# Antibody Fv design against a DUF3553 domain-containing protein

The target was a DUF3553 domain-containing protein from Desulfobulbales, possibly a single domain of it: MTSLLHAGENVRHNKKADWGIGKIVTVEKGGTIRVIFEGNKNVSIAKGSKYLTRIPTVSEKEGPKK

The starting heavy and light chains, each numbered sequentially: VH: EVQLLESGPELVRLGASVKVSCKASGYTFTSSAMYWVKQSHGKSLEWIGYIFPINRRTSYNQKFKGKATLTVDKSSSTAFMHLNSLTSEDSAVYYCAREVLDDNTYDSTFYWGQGTSVTVSS VL: DIVMTQAAPSVPVTPGESVSISCRSSKSLLDNRGKNFLYWFLQRPGQSPQLLIYRASKRASGVPDRFSGSGSGTAFTLRISKVEAEDVGVYYCMQDFEDPDTFGGGTKLDVK

Predicted structure:
Amino acid sequence: MTSLLHAGENVRHNKKADWGIGKIVTVEKGGTIRVIFEGNKNVSIAKGSKYLTRIPTVSEKEGPKK
Amino acid sequence: EVQLLESGPELVRLGASVKVSCKASGYTFTSSAMYWVKQSHGKSLEWIGYIFPINRRTSYNQKFKGKATLTVDKSSSTAFMHLNSLTSEDSAVYYCAREVLDDNTYDSTFYWGQGTSVTVSS
Amino acid sequence: DIVMTQAAPSVPVTPGESVSISCRSSKSLLDNRGKNFLYWFLQRPGQSPQLLIYRASKRASGVPDRFSGSGSGTAFTLRISKVEAEDVGVYYCMQDFEDPDTFGGGTKLDVK
């Protein structure tokens, strides 16, 4: 992916399907990205932009209609 | 046992295309990236690119953009490299290599296929 | 692109002696967590490359203790102690700190 990753973004791991969705906590200047995946799995991923793919954000205008 | 088995040698004409395959066994195909590397005779190794089978995300060495296309077939656990518009400079041995990322340390290790010789003739 | 330089194209050695092979990078391969993204491979005649060392200093599975890696940042060394006849081949360093991954030009170990 060519876009820069930022704290607060949702991601999936490019190798670990069973980790589910993670939220970026920190993008370090050296390329390590700290992420919390489902089940409170806290990992620090060297070269994080290689191994993480951003899930497009939901529009801020929209939740489910009820 | 983990194994990467590449397709056999290719003799192809100038201007043609070739598709090299790399069949993986002994591990979960989607758990590792697949790299492709070129080695021209008597020369060093050049990284072509990689593909993540889980989501088909690729990265290419700029030198090989437009020349090489990387794909996967998850059902057969096979990675492919397609080379187009072949010239004599494309004659080389082509390796696939599995990149394994340690779940705890995030260190990468690499395991290589046996290589596929591609010879481009006039 | 990060340029990887192996200044010696070949190194002669007598079995039983030790040898060092050098590799330099045009940019530091050390991240902010102390990891060096530097690898050593051996390509024996007629074979595919085999991983020897990752993270500059860690031996891959099945690699004998006589192989060791050292260095950090921009300068790295592979040491082979008590060289054996089977160690003949070309040794490559590689970086994957940033895309594109790049290899050194190789150093042939010429075992007499």

Every structure and outcome here is a model's prediction, not a laboratory measurement.

Candidate 1. Heavy R57→K replaced a CDR-H2 arginine that lay against target M1 and hydrogen-bonded to T53 and the backbone of S49 and L52. In our computational screen, it was predicted to leave binding about unchanged. Lysine kept only the backbone bonds, suggesting that either basic side chain could do the essential work. The starting design remained the incumbent.

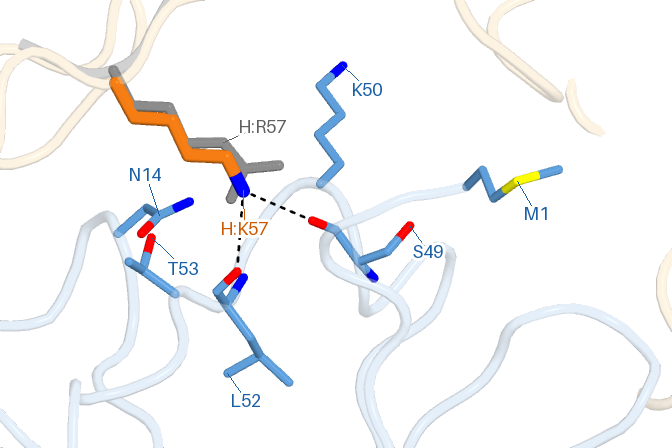
Heavy R57→K near target M1, S49, L52 and T53, with the old side chain gray, the new one orange and target residues blue. These views use one predicted model apiece and draw its polar contacts as dashes; the text goes by what most predictions agree on, which may be fewer bonds.

Candidate 2. Heavy E99→N replaced a CDR-H3 glutamate that formed salt bridges with target K15 and K50, and both touched and hydrogen-bonded to Y51. As a result, predicted affinity fell sharply. No reliable bound arrangement emerged, probably because a shorter, neutral side chain could not balance the lysines. The replacement was dropped.

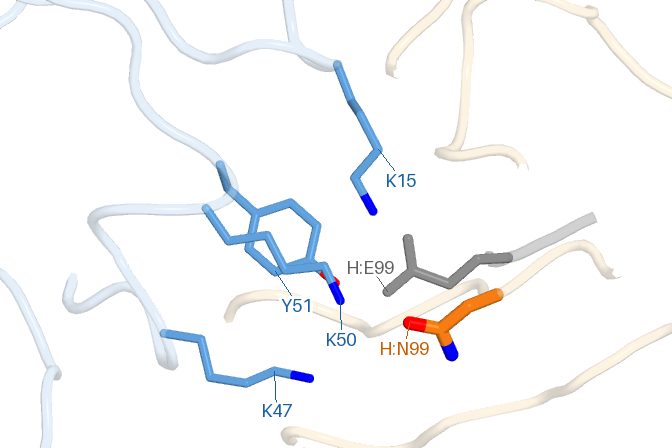
Heavy E99→N with target K15, K47, K50 and Y51.

Candidate 3. Heavy S32→E changed a CDR-H1 serine that only grazed target K15. The computed binding call was a gain. The glutamate formed a salt bridge with K15, and heavy Y106 bonded to the backbone of target A46, though heavy E99 lost its hold on K50 and Y51. Another acid within reach of this lysine-bearing loop plausibly helped. This became the incumbent.

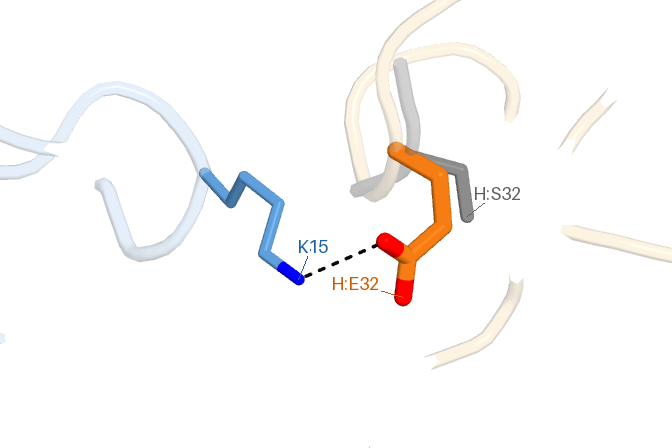
Heavy S32→E with target K15.

Candidate 4. Heavy L101→R changed a CDR-H3 leucine in faint contact with target K15 and Y51. Relative to the incumbent, the variant reduced predicted binding. The new residue bonded to K15 through its own backbone, reached the A46 backbone and rested on Y51. However, heavy D103 lost its salt bridge with target K16, and heavy Y106 its bond to S44. A bulky, positive side chain probably sat poorly among lysines, and it was not kept.

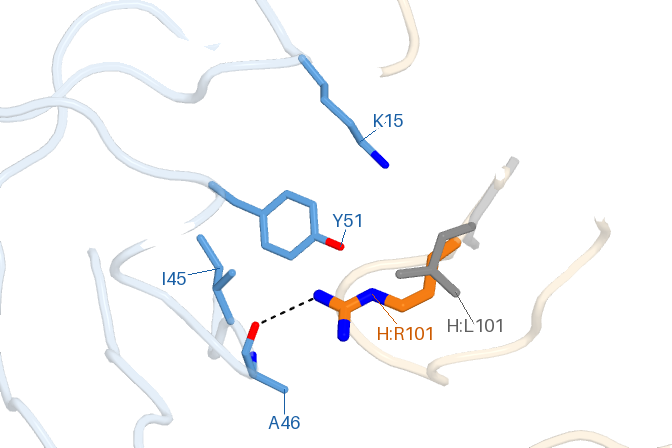
Heavy L101→R with target K15, I45, A46 and Y51.

Candidate 5. Heavy S31→L replaced another CDR-H1 serine that brushed target K15. Our screen predicted much weaker binding, and the antibody could not be placed with confidence. So slight an original contact does not explain the loss, though a larger, greasy side chain may have crowded the target loop. The serine stayed.

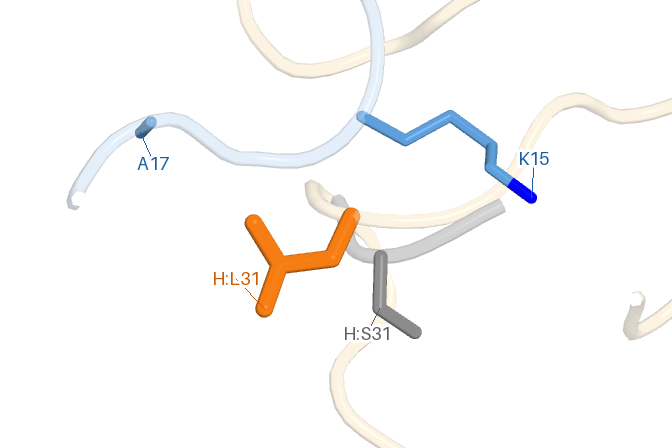
Heavy S31→L, overlaid on the earlier design's pose, with target K15 and A17.

Candidate 6. Light R33→N removed a CDR-L1 arginine that formed a salt bridge with E28, on a target strand. As a result, modelled affinity decreased. Asparagine only skimmed E28 and T32, and neighboring light N32 lost its hydrogen bond to E28. The arginine's charge and reach apparently secured this patch, and it was retained.

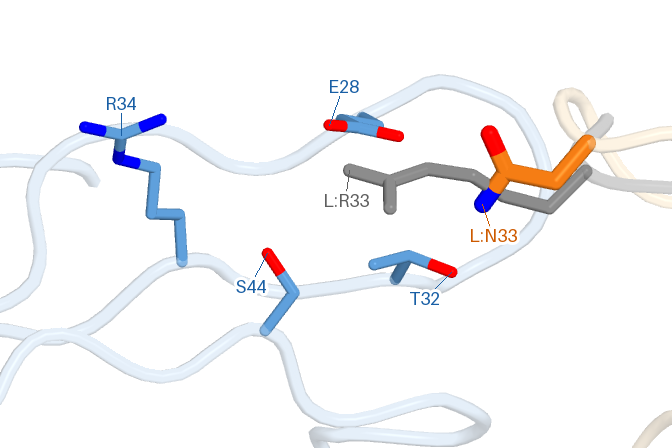
Light R33→N with target E28, T32, R34 and S44.

Candidate 7. This combined heavy F52→M + light D31→E + light F97→Y. Heavy F52, in CDR-H2, nestled against target N14, K15, K50 and Y51. Light D31 grazed target G30, T32 and A46, and light F97 grazed K47. The predicted binding call was a large loss, with no dependable pose. Losing the well-surrounded aromatic ring is a plausible cause, but the replacements were not tested separately. None was kept.

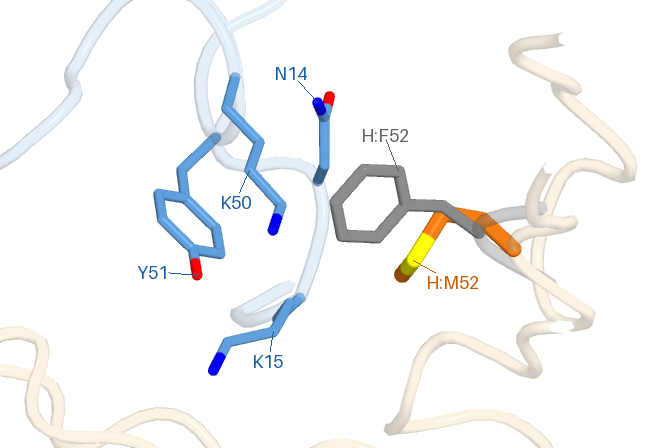
Heavy F52→M, overlaid on the earlier design's pose, with target N14, K15, K50 and Y51.

Candidate 8. Heavy L101→G revisited the leucine that lightly touched target K15 and Y51. Compared with the incumbent, it improved predicted binding. Glycine itself only brushed K15 and K16, but heavy E99 gained salt bridges with K15 and K50, plus a bond from its backbone to K15. Heavy E32 gave up its K15 bridge, and heavy Y106 its bonds to the target backbone. Removing bulk may have let CDR-H3 settle against the lysines, consistent with arginine's poorer showing. This became the incumbent, carrying heavy E32 and G101.

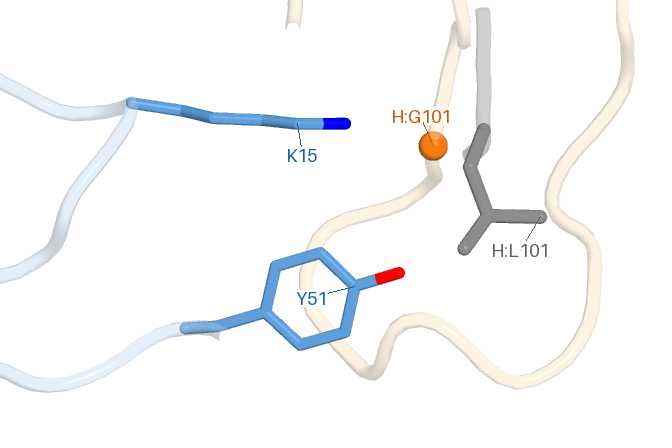
Heavy L101→G with target K15 and Y51.

Candidate 9. Heavy S31→F + Y50→P + Y106→W replaced residues that respectively skimmed target K15, leaned on K50 and lay against A46. In the screen, the combination was predicted to weaken binding greatly, and no trustworthy complex formed. Bulk at heavy 31 echoed the earlier leucine, while proline could have distorted the base of CDR-H2. Blame could not be assigned, and the incumbent stood.

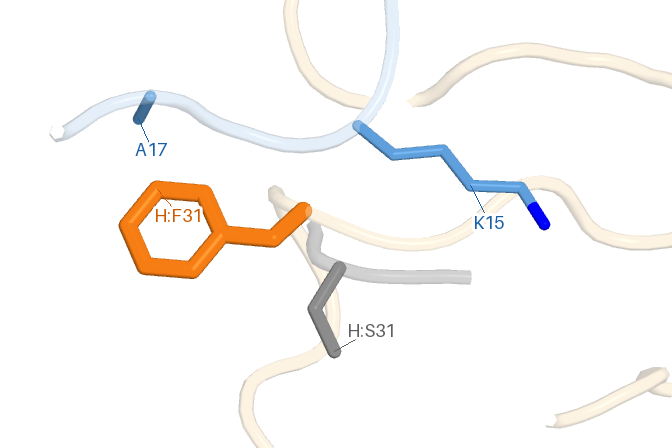
Heavy S31→F, overlaid on the earlier design's pose, with target K15 and A17.

Candidate 10. Next came heavy T30→A + N104→Y + Y106→V. T30 grazed target N14 and K15. In CDR-H3, N104 hydrogen-bonded to the backbone of target S44 and paired backbone to backbone with A46, on which Y106 rested. Together, the replacements cut predicted affinity steeply. Alanine made no lasting contact, tyrosine lay on target W19 instead, and valine scarcely reached A46. Heavy T105 also lost its bond to A46, so CDR-H3 had probably loosened from this stretch of backbone. All were discarded.

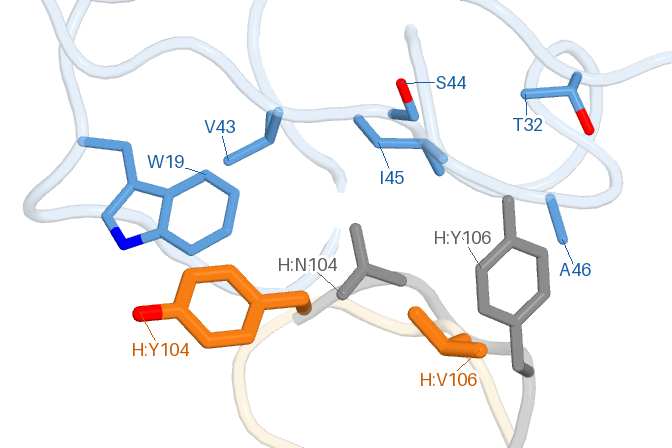
Heavy N104→Y + Y106→V with target W19, T32, V43, S44, I45 and A46.

Candidate 11. Light R33→E reversed the charge of the arginine paired with target E28. The modelled binding call was a large loss. The new glutamate sat close to E28, and heavy D103, N104 and T105 lost contacts with target W19 and A46. Repulsion between the acids would explain why this fared worse than neutral asparagine. The arginine stayed.

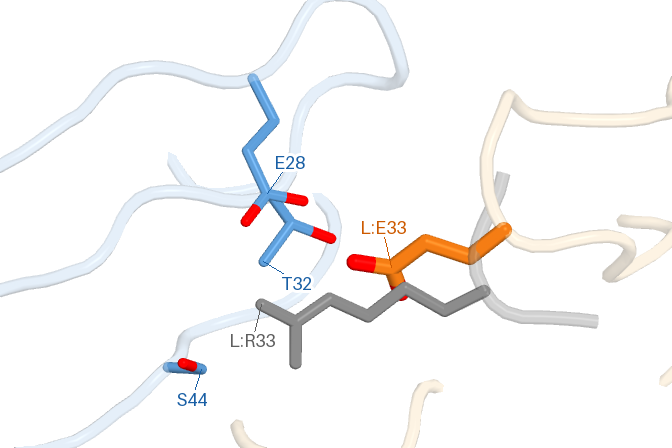
Light R33→E with target E28, T32 and S44.

Candidate 12. Heavy E32→S restored the original serine at a position that now only brushed target K15. Against the incumbent, it did essentially nothing to predicted binding. Serine brushed K15 too, while light R33 gained a bond to target S44 and heavy E99 lost its K50 bridge and backbone bond to K15. The glutamate's earlier benefit seemed to have faded once heavy G101 was present and E99 engaged K15. The incumbent kept E32.

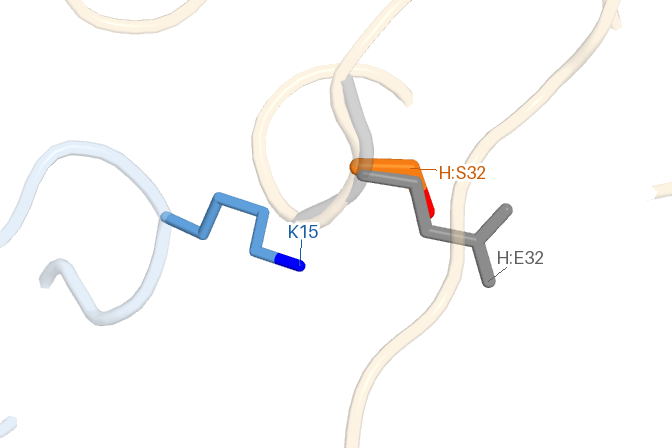
Heavy E32→S with target K15.

Candidate 13. This joined heavy I54→L + T105→S + F110→Y. In CDR-H2, I54 rested on target N14 and A17. In CDR-H3, T105 bonded to the target's A46 backbone and touched Y51, while F110 had no lasting contact. Our screen predicted stronger binding. Leucine additionally reached K15, serine kept only the Y51 contact, and tyrosine grazed K50. Heavy N55 settled against N14 but released T53, light R33 bonded to S44, and heavy E99 lost its K50 bridge. A closer fit around the N14 loop may have helped, though no replacement could be credited alone. All three entered the incumbent.

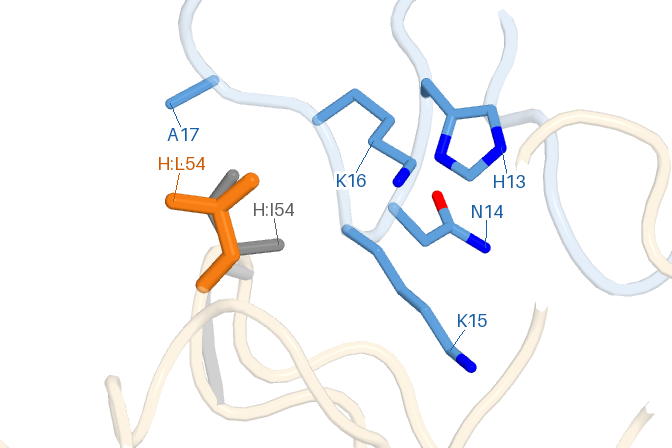
Heavy I54→L with target H13, N14, K15, K16 and A17.

Candidate 14. Light N32→I + R33→N + F37→Q altered CDR-L1. N32 bonded to target E28 and touched G30, R33 held E28 and S44, and F37 lay across A46 and K47. As a result of these replacements, computed affinity dropped sharply. The antibody shifted, isoleucine and asparagine made only glancing contacts, and glutamine made no steady one. CDR-H3 lost contacts too, suggesting that the light chain helped position it. The incumbent was unchanged.

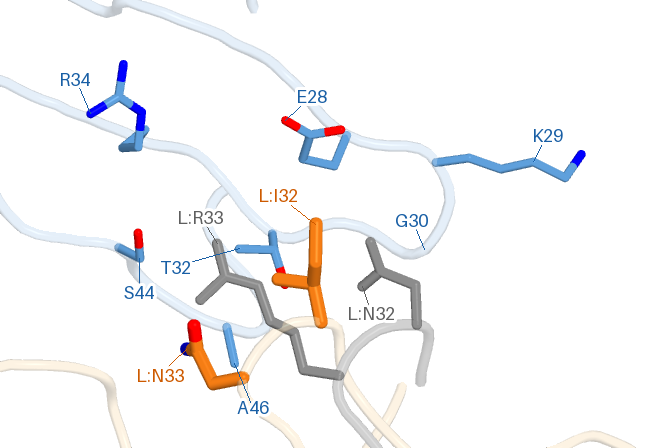
Light R33→N + N32→I with target E28, K29, G30, T32, R34, S44 and A46.

Candidate 15. This tried heavy N55→L + heavy S108→T + light F97→P. Heavy N55 lay against target N14 and hydrogen-bonded to it, heavy S108 grazed Y51, and light F97 grazed G30 and K47. The predicted binding call was a large loss. Leucine and proline only skimmed the target, and threonine had no steady contact. Heavy E99 traded target K15 for K47, and heavy D103 released K16, although heavy E32 and G101 picked up K15. The lost N14 bond or a proline-stiffened CDR-L3 could have contributed. None was carried forward.

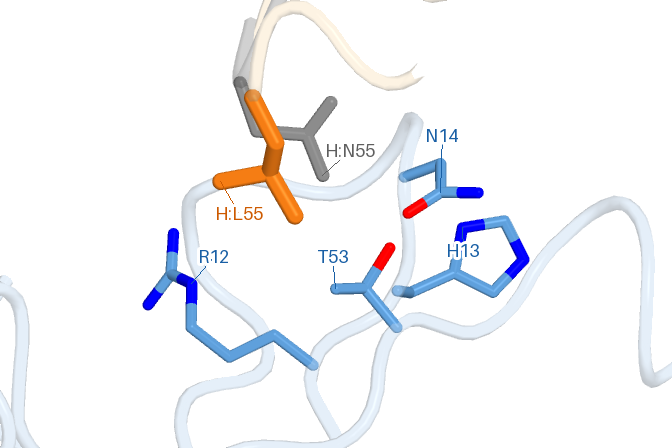
Heavy N55→L with target R12, H13, N14 and T53.

Candidate 16. Heavy F52→T + L54→S + D103→R replaced two hydrophobic residues covering the target's N14 loop and an aspartate that paired with K16 and touched W19. Relative to the incumbent, the variant greatly reduced predicted binding, leaving no credible pose. Lost packing and a positive charge facing K16 were both plausible causes, but could not be separated. The incumbent stood.

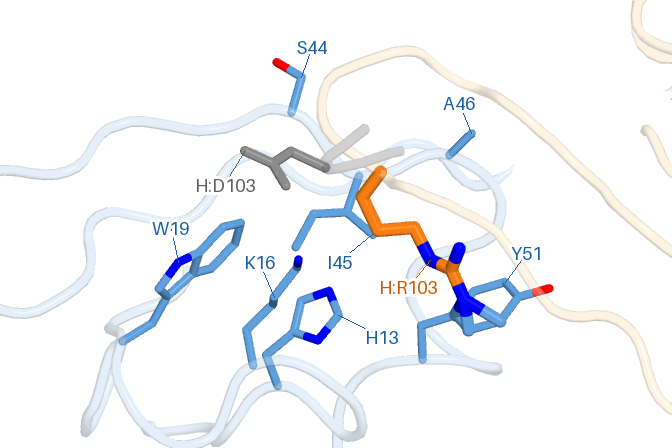
Heavy D103→R with target H13, K16, W19, S44, I45, A46 and Y51.

The best design overall was candidate 13, carrying heavy S32→E + I54→L + L101→G + T105→S + F110→Y and the original light chain. It had a confidently modelled interface and was predicted to bind far better than the start.

Its sequence: VH: EVQLLESGPELVRLGASVKVSCKASGYTFTSEAMYWVKQSHGKSLEWIGYIFPLNRRTSYNQKFKGKATLTVDKSSSTAFMHLNSLTSEDSAVYYCAREVGDDNSYDSTYYWGQGTSVTVSS VL: DIVMTQAAPSVPVTPGESVSISCRSSKSLLDNRGKNFLYWFLQRPGQSPQLLIYRASKRASGVPDRFSGSGSGTAFTLRISKVEAEDVGVYYCMQDFEDPDTFGGGTKLDVK

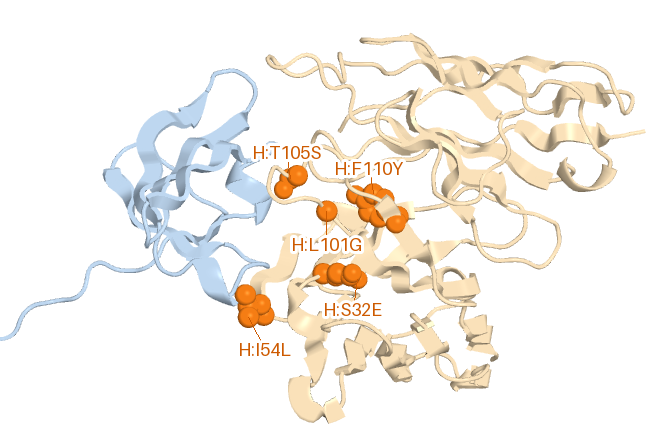
The whole final complex, with the target pale blue, the binder pale orange and side chains differing from the start as orange spheres.

Against this target, the predictions favored matching charges. The clearest evidence supported an acid at heavy 99, facing the target's lysines, and arginine at light 33, facing E28. Glycine was preferred at heavy 101, and serine over leucine at heavy 31. Heavy 57 accepted either arginine or lysine, and an acid at heavy 32 helped only in the earlier context.

Other preferences rested on contacts or combined replacements, and were less certain. These included acids at heavy 103 and light 96 for target K16 and K47, and aromatics at heavy 50, 52 and 106 and light 37 for the surface around K50, Y51 and A46. Heavy 54 suited a branched hydrophobic side chain, while heavy Y35, N55 and N104 and light N32 supplied hydrogen bonds. The predictions argued against removing the key charges, putting an acid opposite target E28, or adding bulk or positive charge beside the target's K15 loop.